Side-chain substitutions in a minibinder against a DUF1330 protein

Our target is a DUF1330 domain-containing protein from Gammaproteobacteria.

Target sequence: MNKKGYLLAELTITDPSVFYEDYMTKVKPILKKFEAKFLVATDSPEVIEGERVVPRVIFLEFSSVEKAREFYYSPEYEDIIDFRFKSSSAHLYILDGLPG

Starting binder sequence: SNVVGMFNFKSSASKERFKFYLRKARALLDGNASAEALFALVRELRVALMNAIAAGDEEEYYGHRYLYRKVVSEIARKLQ

Predicted complex (target, then binder):
């Protein structure tokens, strides 16, 4: 057992109905299939420093960075990603965890 | 093939943006490009998609989405 993989997303939601009712309901079972663990899911991150407004933060853990990539590029996610694109803007990162 | 004709672009500028990315996608897909090169193109296409949404340009969105799907499918294949 070695390095975990992570997905960090900073989101600005532009259509809450589509984002929460269409996107979130569809992405959650896909995340479960890929064994993603929610470490953080908040609509009110506390900004300590910096000027960027970040209304929503999602932080996911996967068993590896490869698994995080498999989720993101999967046919399942591809089928629903339009709901996210049309309901939000994002800065989204896949991150290789440290050993341990 | 005539992929450009699959979409009814609103302007010549919209059409030229699509043609630019169509050429890039074909070059990478036909050339069996590295995953890294494909990742870079997906990032560019994501910007194009967001710009189309902001402009309310559905034809350009779906044109770039078509290219996005092709590139993502190849990325998925390489991750296997």
């Amino acid at each position: 057992m070695n390095k975990k993989g992570y997905l960090l997303a900073e989101l600005t939601i532009t259509d809450p109905s589509v984002f929460y009712e269409d996107y979130m309901t569809k992405v959650k079972p896909i995340l479960k299939k890929f064994e993603a663990k929610f470490l953080v899911a908040t609509d009110s991150p506390e900004v300590i420093e910096g000027e960027r407004v970040v209304p929503r933060v999602i932080f996911l853990e996967f068993s590896s960075v490869e698994k995080a990539r498999e989720f993101y590029y999967s046919p399942e996610y591809e089928d629903i990603i339009d709901f996210r694109f049309k309901s939000s803007s994002a800065h989204l990162y896949i991150l290789d965890g440290l050993p341990g | 093939s005539n992929v450009v004709g699959m979409f009814n672009f609103k302007s010549s500028a919209s059409k030229e943006r699509f043609k630019f990315y169509l050429r890039k996608a074909r070059a990478l897909l036909d050339g069996n490009a590295s995953a890294e090169a494909l990742f870079a193109l997906v990032r560019e296409l994501r910007v194009a998609l967001m710009n189309a949404i902001a402009a309310g340009d559905e034809e350009e969105y779906y044109g770039h989405r078509y290219l996005y799907r092709k590139v993502v499918s190849e990325i998925a294949r390489k991750l296997q």

Nothing here has been measured in the lab: the structures and the effects on binding are all computed predictions.

We begin with two substitutions in the binder's third helix, Y68H and V72H. The pair ranks worse than the starting design, which remains the parent, the best design so far. Binder Tyr68 hydrogen-bonds to the target's Tyr72 and lies against its Glu78 and Phe85; histidine keeps only the Phe85 contact. At binder position 72, histidine adds target Tyr72 and Glu78 to the valine's contact with Tyr73. The missing hydrogen bond is a plausible cost, but we cannot separate the two changes.

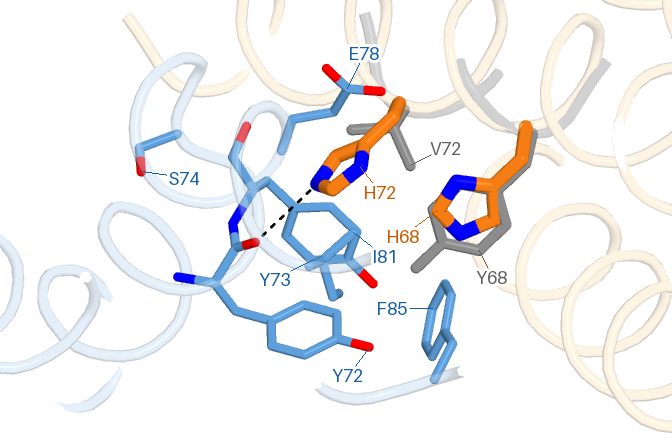
Y68H and V72H near target Tyr72, Tyr73, Glu78 and Phe85, with old side chains gray, new ones orange and target residues blue. These views use one predicted model apiece and draw its polar contacts as dashes; only those that persist from model to model count as bonds in the text.

The next trial combines E59D and R69Y on the same helix. It ranks about the same, so we keep the parent. Neither acid at binder position 59 holds a contact with the target. Binder Arg69 only grazes target Glu78 and Asp82, and the tyrosine finds no lasting partner. The modelled binder does sit differently on the target, though to no apparent advantage.

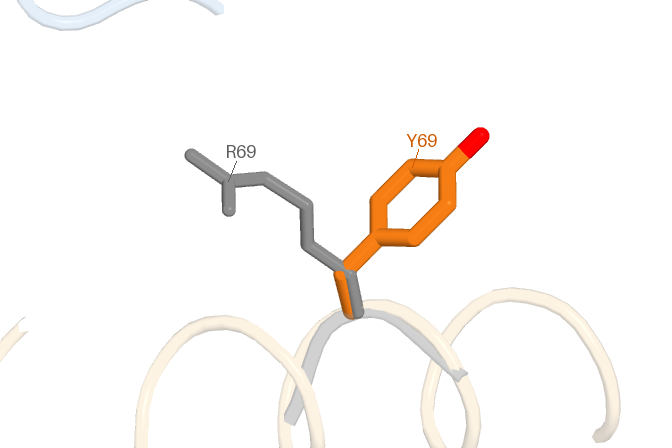
R69Y, with the old binder laid onto the new pose and no target residue near enough to draw.

Now take Y61H with A76I, again in helix 3. This variant is predicted to bind far worse. In the parent, Tyr61 hydrogen-bonds to target Asp82 and rests against both it and Lys86, while binder Ala76 just brushes target Tyr73. The variant cannot be placed reliably, so we have no new contacts to read. Histidine may fall short of Asp82, isoleucine may crowd Tyr73, or both.

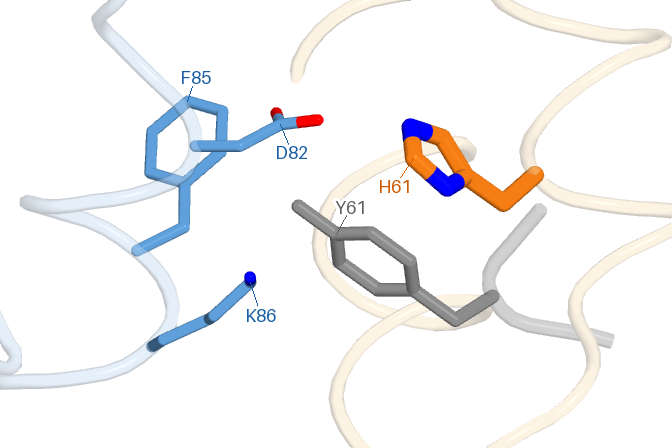
Y61H beside target Asp82, Phe85 and Lys86.

What about Y68R alone? It is a predicted loss. Arginine forms salt bridges with target Glu78 and Asp82, but gives up the tyrosine's hydrogen bond to target Tyr72 and its contact with Phe85. Elsewhere, binder Arg69 pairs with target Asp79, yet binder Leu49 and Ile53 come away from Phe85, and binder Arg65 loses its hydrogen bond to the Glu78 backbone. In this parent, the new charge pairs apparently do not repay what is lost.

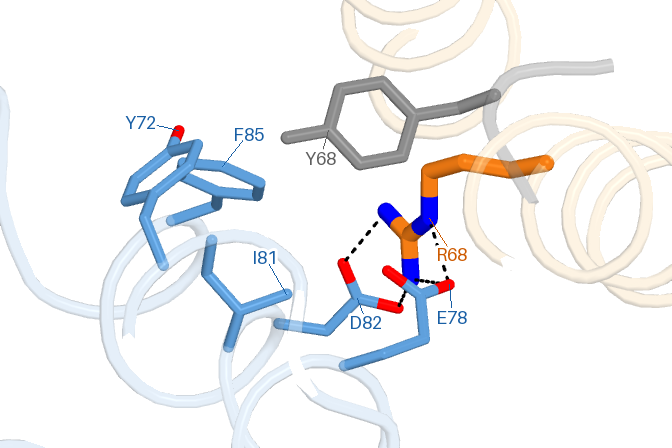
Y68R among target Tyr72, Glu78, Ile81, Asp82 and Phe85.

Moving to the binder's second helix, F39M leaves predicted binding essentially unchanged, and we do not carry it forward. The phenylalanine lies against target Tyr73, whereas the methionine is modelled against target Asp82 and Phe85, and binder Arg46 loses its hydrogen bond to target Tyr72. One set of contacts seems to be traded for another of similar worth.

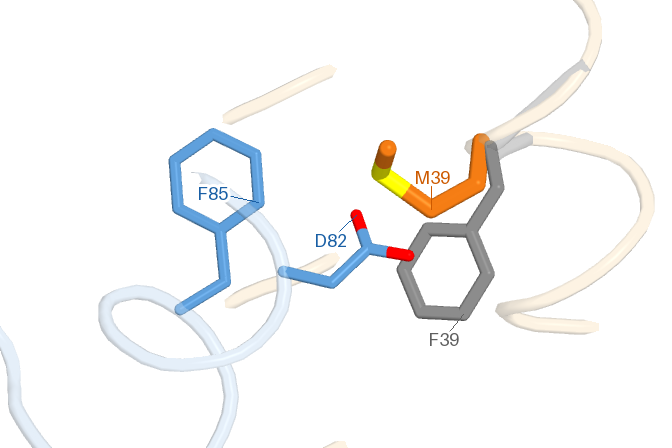
F39M with target Asp82 and Phe85, the old binder laid onto the new pose.

Further along helix 2 comes R46Y. It is predicted to bind better and becomes the parent. The arginine hydrogen-bonds to target Tyr72 and leans on Phe85. Tyrosine stays against Phe85, but makes its hydrogen bond to the backbone of Ala90, in a strand of the target. A ring tipped with a hydroxyl plausibly suits a spot where an aromatic side chain lies near an available backbone group. Helix 3 gains too: its Arg65 meets target Phe85, its Arg69 forms a salt bridge with target Glu78, and its Ala76 settles against target Tyr73.

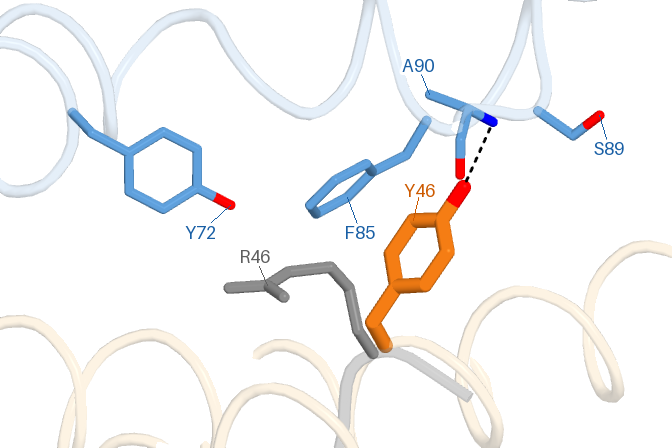
R46Y with target Tyr72, Phe85, Ser89 and Ala90.

On this parent we try R65Y with L79Y, both in helix 3. The result is a large predicted loss. Binder Arg65 forms salt bridges with target Glu78 and Asp82, hydrogen-bonds to the Glu78 backbone and lies along Asp82 and Phe85. Binder Leu79 covers the target's Arg69 and Tyr73. No dependable arrangement emerges for the variant. Removing a positive charge from between two acids is a likely cause, although the larger side chain at 79 may share the blame.

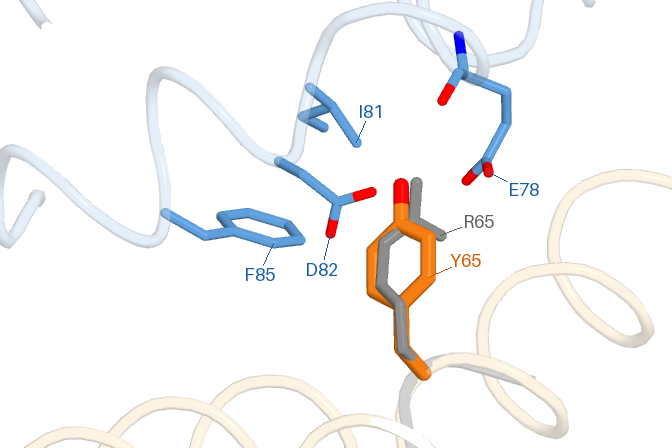
R65Y near target Glu78, Ile81, Asp82 and Phe85, the variant laid onto the earlier design's pose.

Back in helix 2, I53S ranks worse. The isoleucine rests against target Lys86, which the small, polar serine scarcely reaches. Remember that lysine has a long hydrocarbon stem beneath its charge, and covering that stem may be what matters here. A salt bridge appears between binder Glu58 and Lys86, but seemingly does not compensate.

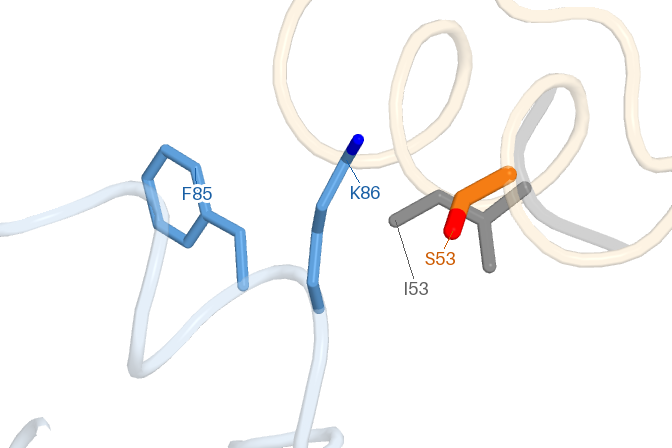
I53S beside target Phe85 and Lys86.

The next trial makes Y68R in the current parent. It is a predicted gain, and we carry it forward. This time arginine preserves the tyrosine's hydrogen bond to target Tyr72 and its contact with Phe85, and adds a salt bridge to Glu78. Binder Arg69 gives up its own bridge to that glutamate, and binder Ala76 leaves target Tyr73. Notice that the same substitution ranks worse in a parent differing only at position 46. Perhaps Arg46 and Arg68 repel each other or compete near target Tyr72, whereas Tyr46 leaves that role free.

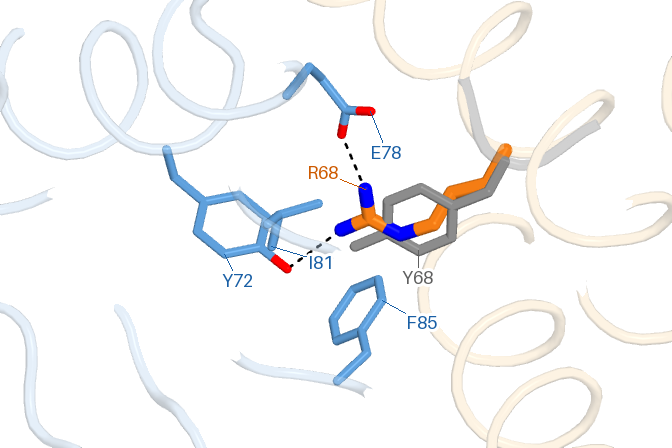
Y68R among target Tyr72, Glu78, Ile81 and Phe85.

One helical turn along, V72Y is expected to hurt binding. The binder's valine sits against target Tyr73 and Glu78. Tyrosine keeps both, touches target Tyr72 and hydrogen-bonds to its backbone, while binder Phe39, Val42 and Arg68 also pick up contacts. However, binder Arg65 loses its salt bridge and backbone hydrogen bond to Glu78, and binder Tyr62 loses its hydrogen bond to target Lys86. The bulky ring seems to displace interactions worth more than those it brings.

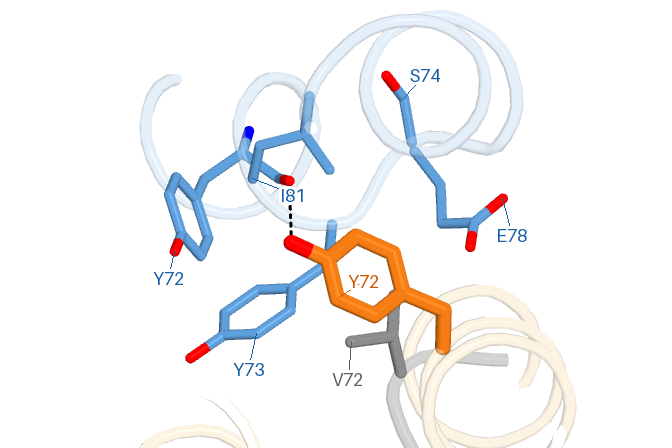
V72Y with target Tyr72, Tyr73, Ser74, Glu78 and Ile81.

Near the binder's C terminus, L79W gives a poorer predicted binder. Leucine and tryptophan both lie against the target's Arg69 and Tyr73, so the contacts do not explain the difference. The large, rigid indole may simply fit less comfortably, and the leucine stays.

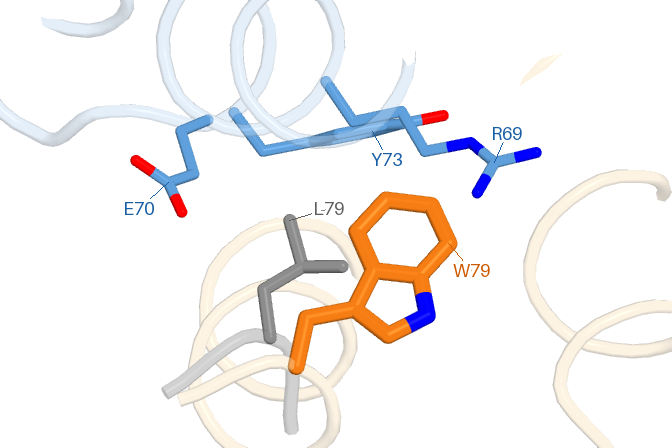
L79W next to target Arg69, Glu70 and Tyr73.

We turn to helix 2 for Y46L, which is predicted to bind worse. Leucine still touches target Phe85, but it has no hydroxyl to offer the backbone of target Ala90. This suggests that hydrophobic contact is only part of the tyrosine's contribution, with the rest coming from its hydrogen bond, its flat ring or both.

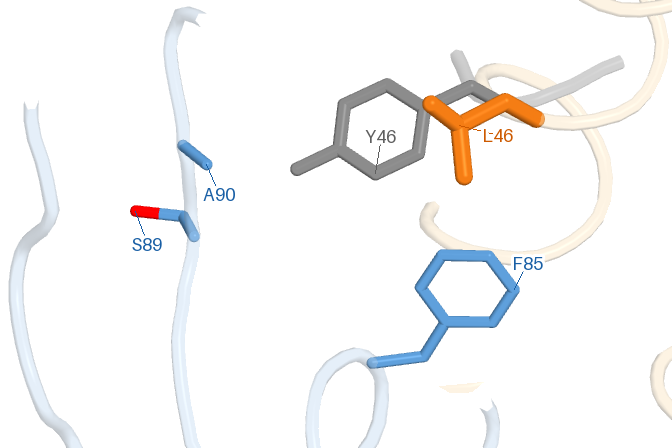
Y46L with target Phe85, Ser89 and Ala90.

Now consider Y46R together with R68L. The pair ranks far worse. Binder Arg46 contacts target Tyr72, Glu78 and Phe85, but the link to the Ala90 backbone is gone. Binder Leu68 only skims Glu78, without the arginine's salt bridge, hydrogen bond or Phe85 contact. Although binder Phe39 and Val42 gain contacts, its Met50 leaves target Ser89, and its Ile53 leaves target Phe85 and Lys86. It looks as though Arg46 takes over the partners of Arg68, while nothing replaces Tyr46 at the strand.

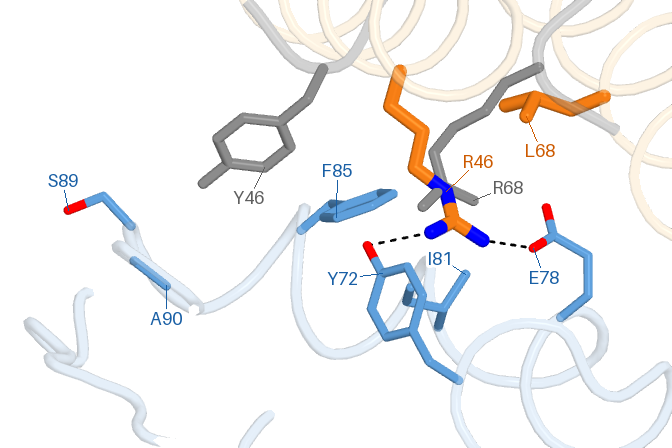
Y46R and R68L among target Tyr72, Glu78, Phe85, Ser89 and Ala90.

The following trial puts two lysines into helix 3, Y62K and R69K. This is a better predicted binder, and it becomes the parent. Binder Tyr62 hydrogen-bonds to target Lys86, whereas Lys62 has no persistent partner. Binder Lys69 lies against target Glu78, which the arginine only grazes, and binder Met50 loses its contact with target Ser89. These contacts do not clearly explain the gain. Extra positive charge near an acidic patch might help, but neither substitution can be credited alone.

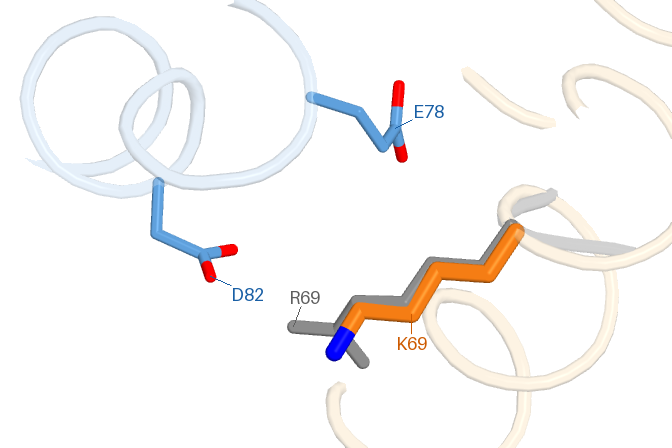
R69K beside target Glu78 and Asp82.

With those lysines in place, Y61M is a predicted loss. Methionine keeps the tyrosine's contact with target Lys86, but neither touches target Asp82 nor hydrogen-bonds to it. Tyrosine probably suits this helix 3 position because its ring can lie along the lysine while its hydroxyl reaches the acid. That reading also fits the earlier pair containing Y61H.

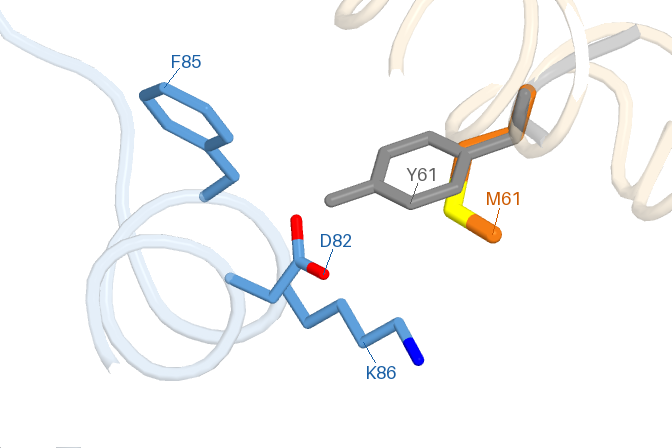
Y61M with target Asp82, Phe85 and Lys86.

Toward the start of that helix, E58D ranks about level with the parent, which we retain. Binder Glu58 forms a salt bridge with target Lys86, and aspartate, one carbon shorter, makes no stable contact. So this bridge appears to be worth little, as is often true of charge pairs exposed to water.

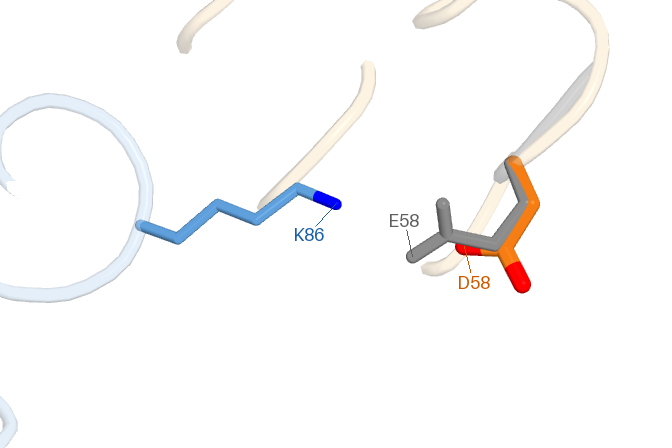
E58D near target Lys86.

In helix 2 again, Y46V is predicted to bind far worse. The parent's tyrosine spans target Phe85 and the Ala90 backbone; with valine, the binder has no trustworthy placement at all. Valine cannot make that hydrogen bond, may be too short to reach Phe85 as leucine and arginine do, and is less at home in a helix. Any of these could contribute.

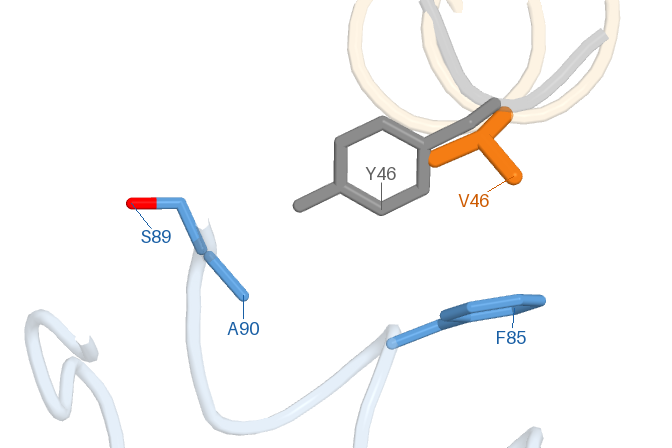
Y46V near target Phe85, Ser89 and Ala90, the variant laid onto the earlier design's pose.

The best design of the series therefore carries R46Y, Y62K, Y68R and R69K. It ranks far better than the start, and its interface is predicted with confidence.

Here is its sequence: SNVVGMFNFKSSASKERFKFYLRKARALLDGNASAEALFALVRELYVALMNAIAAGDEEEYKGHRYLRKKVVSEIARKLQ

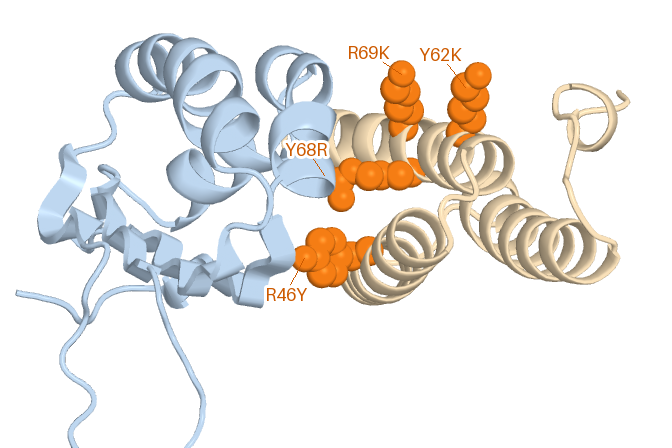
The whole final complex, with the target pale blue, the binder pale orange and the side chains that differ from the start as orange spheres.

So what does this target want from a binder? On helix 2, the predictions favor tyrosine at position 46, resting on target Phe85 and hydrogen-bonding to the Ala90 backbone. Binder Leu49, Met50 and Ile53 complete the hydrophobic cover around Phe85, with Ile53 also meeting target Lys86.

On helix 3, they favor side chains that combine packing with polar bonds: Tyr61 toward target Asp82, Arg65 between target Glu78 and Asp82, and Arg68 toward target Tyr72 and Glu78, provided the binder has Tyr46. Lysines at binder positions 62 and 69 are favored as a pair. Near target Tyr73, the preference is for moderate aliphatic side chains, as in binder Val72 and Leu79, with the untested Ile75 between them.

The predictions argue against large aromatics at binder positions 72 and 79, a small polar residue at 53, replacing the tyrosines at 46 and 61, and arginines at both 46 and 68. Above all, they favor adding a contact only when the binder keeps its hold on target Glu78, Asp82 and Phe85.